# Exploring the interface between a minibinder and a HigB toxin

The target is a HigB family toxin from a type II toxin-antitoxin system of Dyadobacter.

Target sequence: MNVEGKDILFRFLKKNRGDSRLVDAATQLIKDLEEAEVKSLDHLYKLRNGVDKVHNDGFYFFDVNLHRALILVRFFADRAIIVWFGSHKQYMSTFKNNKNSIENGSEKTGISTKRI

Starting binder sequence: NEEEEEEEEEKALKFLAKRKKDRKFKILVKKAKAANSEEAYIRLLLEAGEEGDPGVVFATLKFFLIFLKRRRRRAAQ

This is the structural model for those sequences.
Amino acid sequence: MNVEGKDILFRFLKKNRGDSRLVDAATQLIKDLEEAEVKSLDHLYKLRNGVDKVHNDGFYFFDVNLHRALILVRFFADRAIIVWFGSHKQYMSTFKNNKNSIENGSEKTGISTKRI
Amino acid sequence: NEEEEEEEEEKALKFLAKRKKDRKFKILVKKAKAANSEEAYIRLLLEAGEEGDPGVVFATLKFFLIFLKRRRRRAAQ
Repeated sequence: MNVEGKDILFRFLKKNRGDSRLVDAATQLIKDLEEAEVKSLDHLYKLRNGVDKVHNDGFYFFDVNLHRALILVRFFADRAIIVWFGSHKQYMSTFKNNKNSIENGSEKTGISTKRI
Repeated sequence: NEEEEEEEEEKALKFLAKRKKDRKFKILVKKAKAANSEEAYIRLLLEAGEEGDPGVVFATLKFFLIFLKRRRRRAAQ
């Protein structure tokens, strides 16, 4: 796939270059996405463990060595767009614990919004 | 429906208003209100991610999801 937003990830890694497991895992994520022909969610799940569908609009969280990457995937456009990268703690405080303030997306509200 | 979309936009604006003191946040809100395409929102989301403030990313994401919902509803009519 064409991977965009890599600078977001590389800037995080630069601040954390002493964490070799993180650097290796994040580098492998980019390699996996760039080398793969991913055309469906099922292909994405087979490509990597720790992929969580966040919303029906193509947003996914990817597990990366105690961290999370938020990636927008457009299968037909062959695009994977990294829009956020952070620690598990930042993920919990920003997205997981605030999902009610972003999204109550359910059939009751009729709103298709992000679940974290 | 259009009423639900307006409510969700207002909730997103209310959430963002808590961060009104931040100059970069004010610029984001103005750009997000003016954006009218998926590519424009992708660029805003990348800009927010490069800034490194998770709250700005979160807010930009809310505007993007509202836009995508509106686009889906128009396509279904």

All structures and binding outcomes here are computed predictions, not measurements.

## The hydrophobic face of helix 4

Does the Leu65Phe variant of the binder enhance binding?

Prediction: No, it reduces binding. Binder Leu65 rests against target His55 and Phe59. Phenylalanine keeps both and reaches target Ile102, but the binder shifts and its Glu50 loses contact with target Ile8. The ring may be too bulky here, and the starting design remains the parent sequence, the one on which new candidates are built.

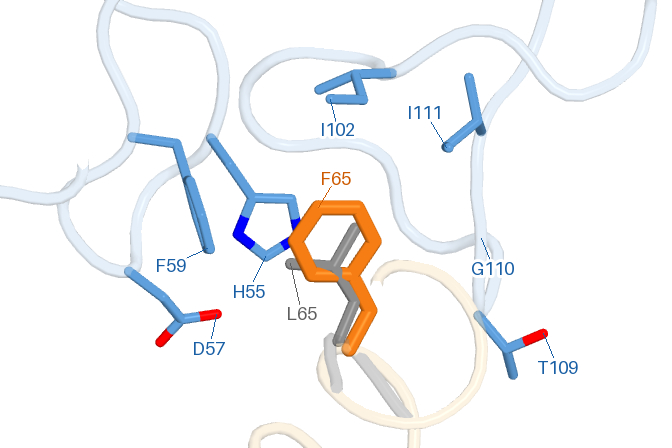
Leu65Phe, with the old side chain in gray, the new one in orange, and target residues including His55, Phe59 and Ile102 in blue. Only one of the repeated predictions is pictured each time, with dashes for its possible hydrogen bonds; the text counts only contacts that most of the models share.

Does Phe58Leu improve complementarity at the interface?

Prediction: Yes, binding improves. Binder Phe58 lies against target Phe95, while leucine also meets target Thr94, Asn98 and Ile102. A smaller, branched side chain probably fits this patch better than a flat ring. Phe58Leu joins the parent sequence.

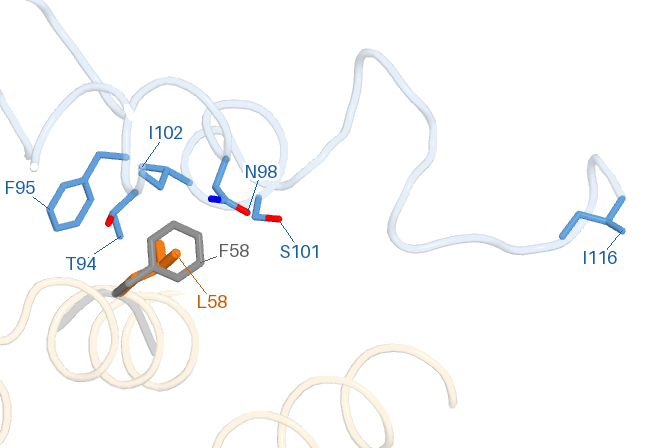
Phe58Leu beside target Thr94, Phe95, Asn98 and Ile102.

## Helix 3 and the target's strands

What happens to binding with Ile42Val and Leu68Phe?

Prediction: Binding decreases. Binder Ile42 spans target Leu72 and Ile81, but the shorter valine reaches only Ile81. On helix 4, position 68 stays against target Asp57. The lost packing is a plausible cause, though the substitutions cannot be judged separately. Neither is kept.

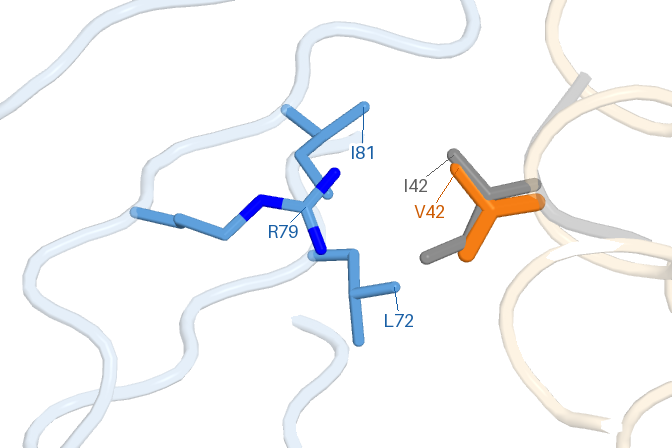
Ile42Val with target Leu72, Arg79 and Ile81.

Does the candidate with Glu4Tyr and Leu46Gln enhance binding?

Prediction: No, it reduces binding. On helix 1, binder position 4 trades packing against target Ile111 for a hydrogen bond to the backbone of target Asn104. Binder Gln46 still meets target Ile81, but a polar amide may suit that hydrophobic neighbour less than leucine does. Either substitution could be responsible, and both are dropped.

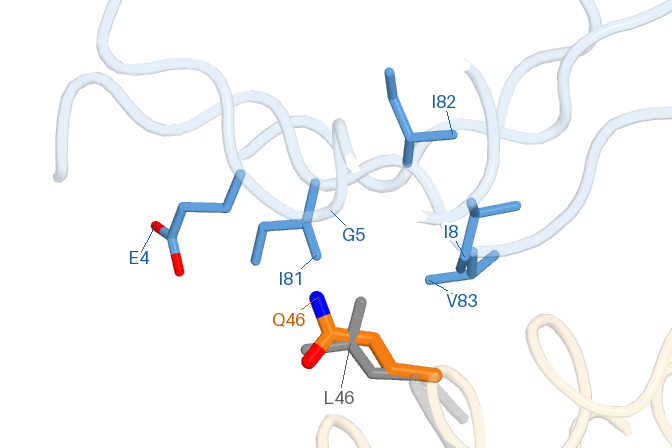
Leu46Gln near target Ile8, Ile81, Ile82 and Val83.

Does Leu46Glu improve the fit to the target?

Prediction: No, binding worsens sharply. Where binder Leu46 sits firmly against target Ile81, glutamate only grazes target Gly5, Ile8, Ile81 and Ile82. Losing packing while bringing a charge among nonpolar side chains is probably costly, despite a new contact between binder Leu65 and target Ile111. The parent sequence keeps leucine.

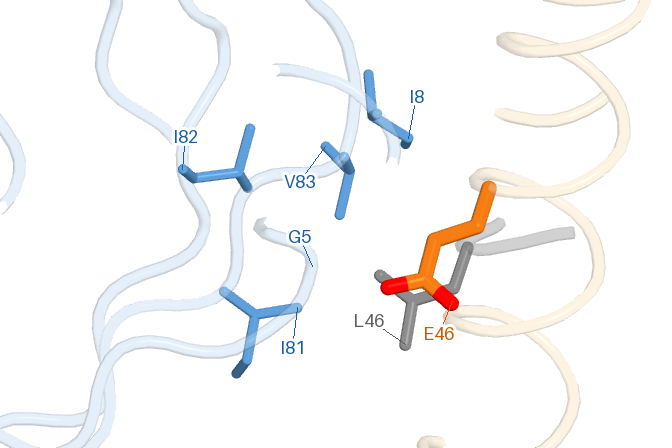
Leu46Glu among target Gly5, Ile8, Ile81 and Ile82.

How does binding respond to Glu38Ala and Leu46Ala?

Prediction: Binding decreases greatly. Binder Glu38 loses its salt bridge to target Arg74, and Ala46 leaves target Ile81, merely brushing target Ile8 and Val83. The binder moves, separating its Leu58 from target Thr94 and its Phe64 from target Leu72. Both truncations may remove anchors, and neither goes forward.

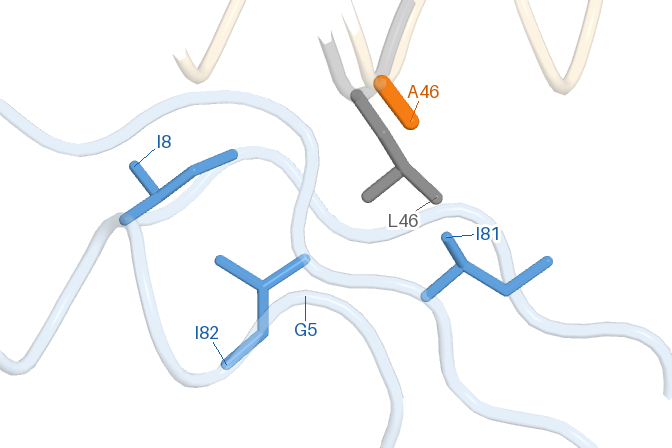
Leu46Ala with target Gly5, Ile8, Ile81 and Ile82.

Does pairing Leu46Gln with Pro54Tyr enhance binding?

Prediction: No, it greatly reduces binding. Binder Gln46 retains target Ile81. On helix 4, Pro54 touches target Thr94, and tyrosine adds target Trp84 and Gln90. However, the binder shifts, parting its Val57 from target Phe95 and its Leu58 from target Thr94. The large ring may displace its neighbours, although glutamine could share the blame. The candidate is set aside.

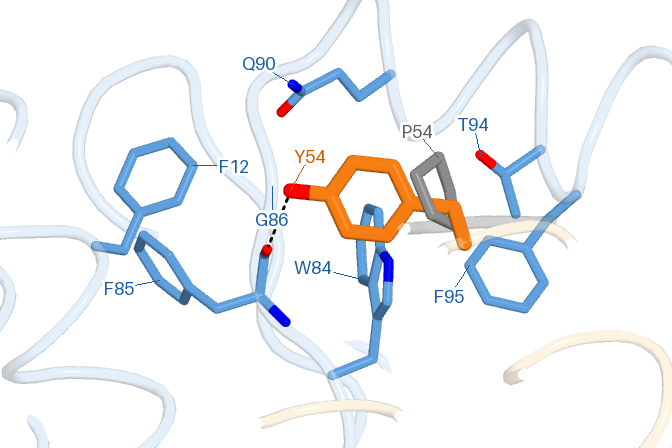
Pro54Tyr beside target Trp84, Gln90, Thr94 and Phe95.

## Around target Asp57 and Phe59

Do Leu46Met and Arg72Met improve complementarity?

Prediction: No, binding worsens. Binder Met46 keeps target Ile81 and adds target Glu4. Binder Arg72 forms a salt bridge with target Asp57, which the uncharged methionine hardly reaches. Losing that charge pair may outweigh any added packing, so far as a double substitution can tell us. Neither is retained.

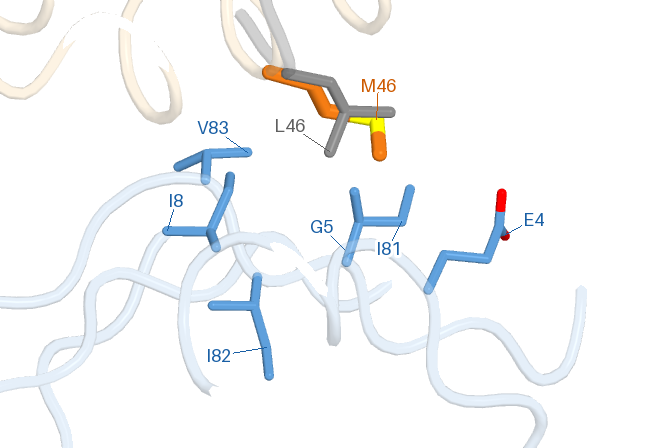
Leu46Met near target Glu4, Ile8 and Ile81.

What happens to binding with Leu68Tyr and Arg72His?

Prediction: Binding decreases. Binder Tyr68 lies against target Asp57 as leucine does, but the shorter, mostly neutral His72 has no lasting target contact. Binder Arg71 also moves away from the like charge of target Arg74, without rescuing the candidate. The missing salt bridge to Asp57 is again a suspect, and the parent sequence stands.

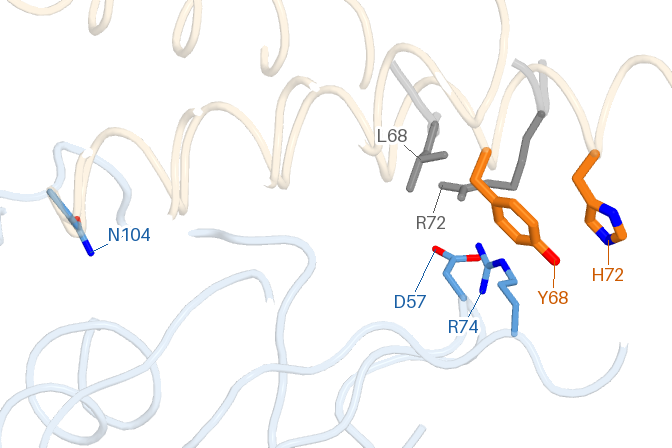
Leu68Tyr and Arg72His with target Asp57, Arg74 and Asn104.

Does the Leu61Met variant enhance binding?

Prediction: No, binding is essentially unaltered. Methionine preserves binder Leu61's contact with target Phe59 and extends to target Ile102, while binder Arg71 again leaves target Arg74. The site seems to accept either hydrophobic side chain, and leucine stays.

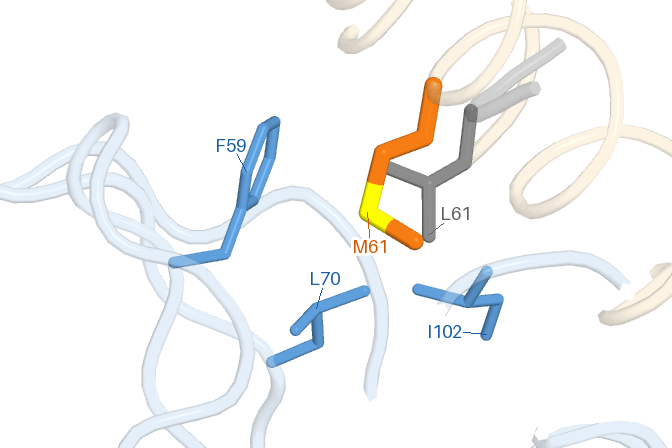
Leu61Met beside target Phe59, Leu70 and Ile102.

## The edges of the interface

Do Glu50Arg and Gly55Lys improve complementarity?

Prediction: Yes, binding improves. In the parent sequence, Glu50 on helix 3 pairs with target Arg11 but sits near the negative target Asp7. Arginine instead forms a salt bridge with Asp7, lies against target Ile8 and makes a backbone hydrogen bond to Arg11. On helix 4, position 55 only skims target Thr94 before and after, and binder Leu58 loses target Ile102. The charge reversal looks the likelier contributor, but it is not tested alone. Both substitutions enter the parent sequence.

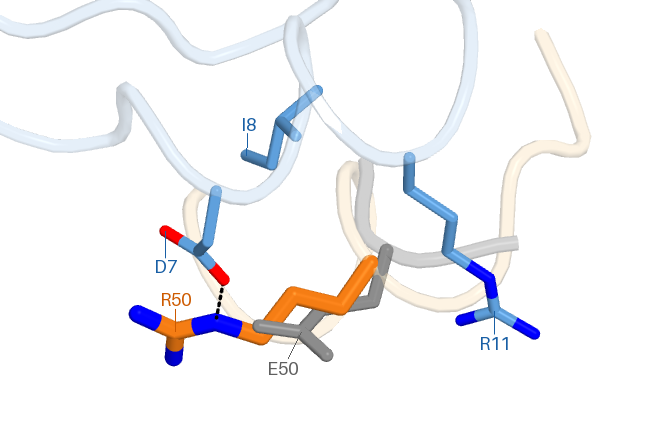
Glu50Arg with target Asp7, Ile8 and Arg11.

How does binding respond to Tyr41Phe and Lys62Ile?

Prediction: Binding decreases. Binder position 41, on helix 3, has no stable target contact with either ring. Nor does Lys62 on helix 4, and isoleucine there just grazes target Ser101. The binder shifts, its Leu58 regaining target Ile102 and its Arg71 leaving target Arg74. These contacts do not clearly explain the loss, and the pair is dropped.

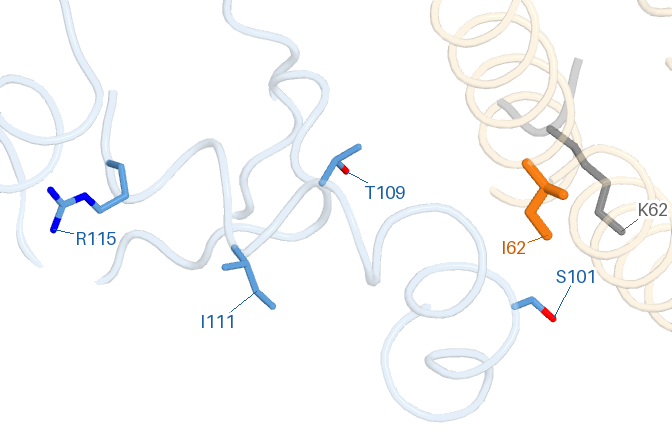
Lys62Ile near target Ser101, Thr109, Ile111 and Arg115.

Does the Ala40Met variant enhance binding?

Prediction: No, it reduces binding. Neither side chain at this helix 3 position steadily touches the target, so the contacts offer no explanation. Alanine stays.

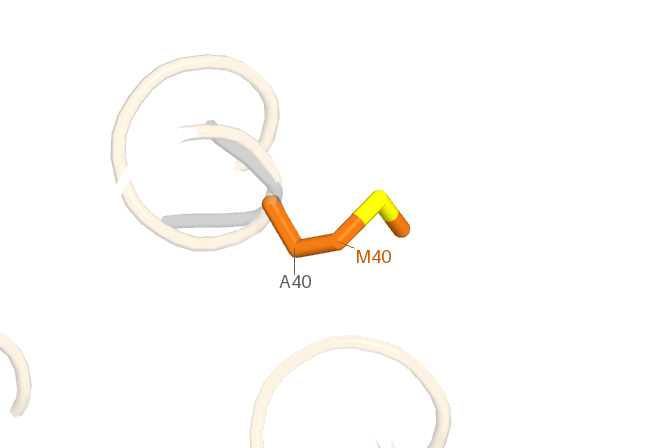
Ala40Met, with no target residue near enough to draw.

Does Glu39Asp improve the fit to the target?

Prediction: No, binding is about the same. Either acid at this helix 3 position forms a salt bridge with target Arg79, suggesting that charge matters more than length. The parent sequence keeps glutamate.

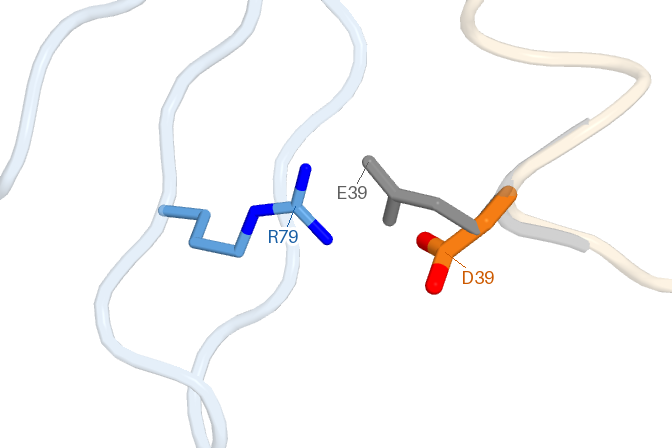
Glu39Asp beside target Arg79.

What happens to binding with Arg72Leu?

Prediction: Binding decreases. Leucine gives up binder Arg72's salt bridge to target Asp57 and finds no stable partner. The binder repositions, bringing its Leu58 and Leu65 against target Ile102. This single substitution supports the inference from the methionine and histidine candidates that the charge pair matters. Arginine remains.

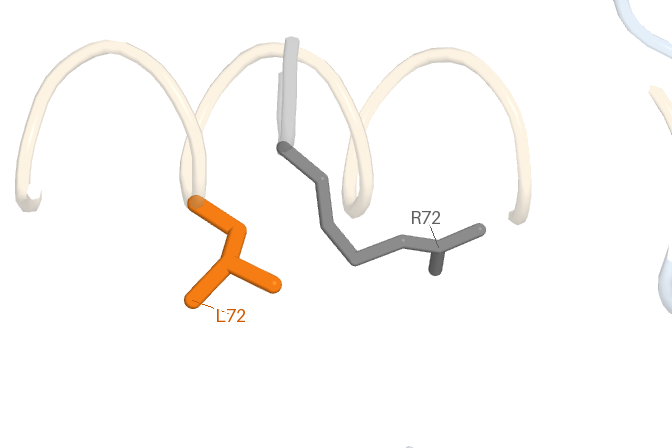
Arg72Leu, with the old binder laid onto the new pose and no target residue close enough to draw.

Does the Lys62Leu variant enhance binding?

Prediction: No, it reduces binding. Unlike binder Lys62, leucine settles against target Ser101 and Ile102, and binder Leu58 and Leu65 also reach Ile102. Yet the binder shifts, as in the isoleucine candidate, so a hydrophobic residue here may draw it into a less favorable position. The substitution is not kept.

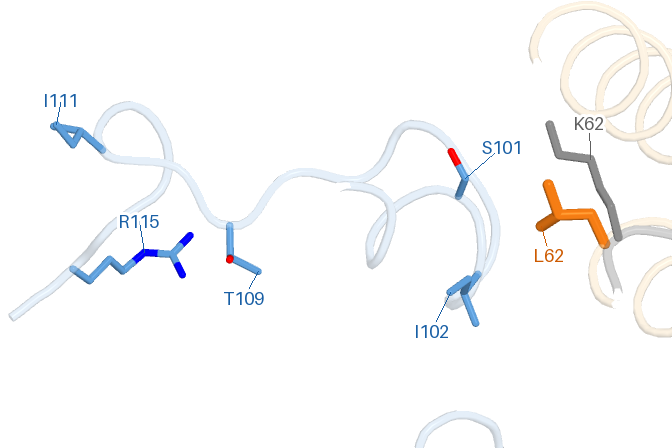
Lys62Leu near target Ser101, Ile102 and Ile111.

## The whole interface

The best design carries Phe58Leu, Glu50Arg and Gly55Lys. It is predicted to bind far better than the starting design, with a confidently modelled interface.

Final binder sequence: NEEEEEEEEEKALKFLAKRKKDRKFKILVKKAKAANSEEAYIRLLLEAGREGDPKVVLATLKFFLIFLKRRRRRAAQ

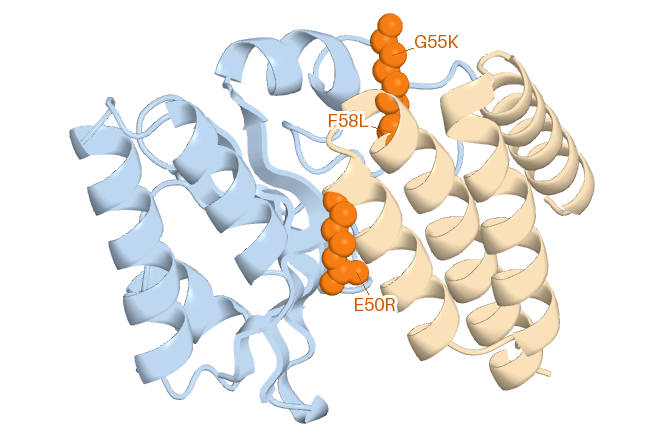
The final complex, with the target in pale blue, the binder in pale orange and the side chains that differ from the start as orange spheres.

The predictions favor a hydrophobic core on binder helices 3 and 4. Binder Ile42, Leu45 and Leu46 cover the target's strands at Phe59, Leu72, Ile81 and Val83. Binder Pro54, Val57 and Leu58 meet the target patch of Trp84, Thr94 and Phe95, while binder Leu61, Phe64 and Leu65 gather around target Phe59. Leucine is preferred to phenylalanine at binder positions 58 and 65, and methionine is tolerated at 61.

Around that core, they favor complementary charges: acids at binder positions 38 and 39 facing target Arg74 and Arg79, and arginines at binder positions 50 and 72 facing target Asp7 and Asp57.

They argue against replacing binder Leu46, especially with an acid, against removing the charge of binder Arg72, and against large hydrophobic residues at binder positions 40 and 62. Extra contacts alone are a poor guide, since every candidate that shifts the binder on the target is predicted to bind less well.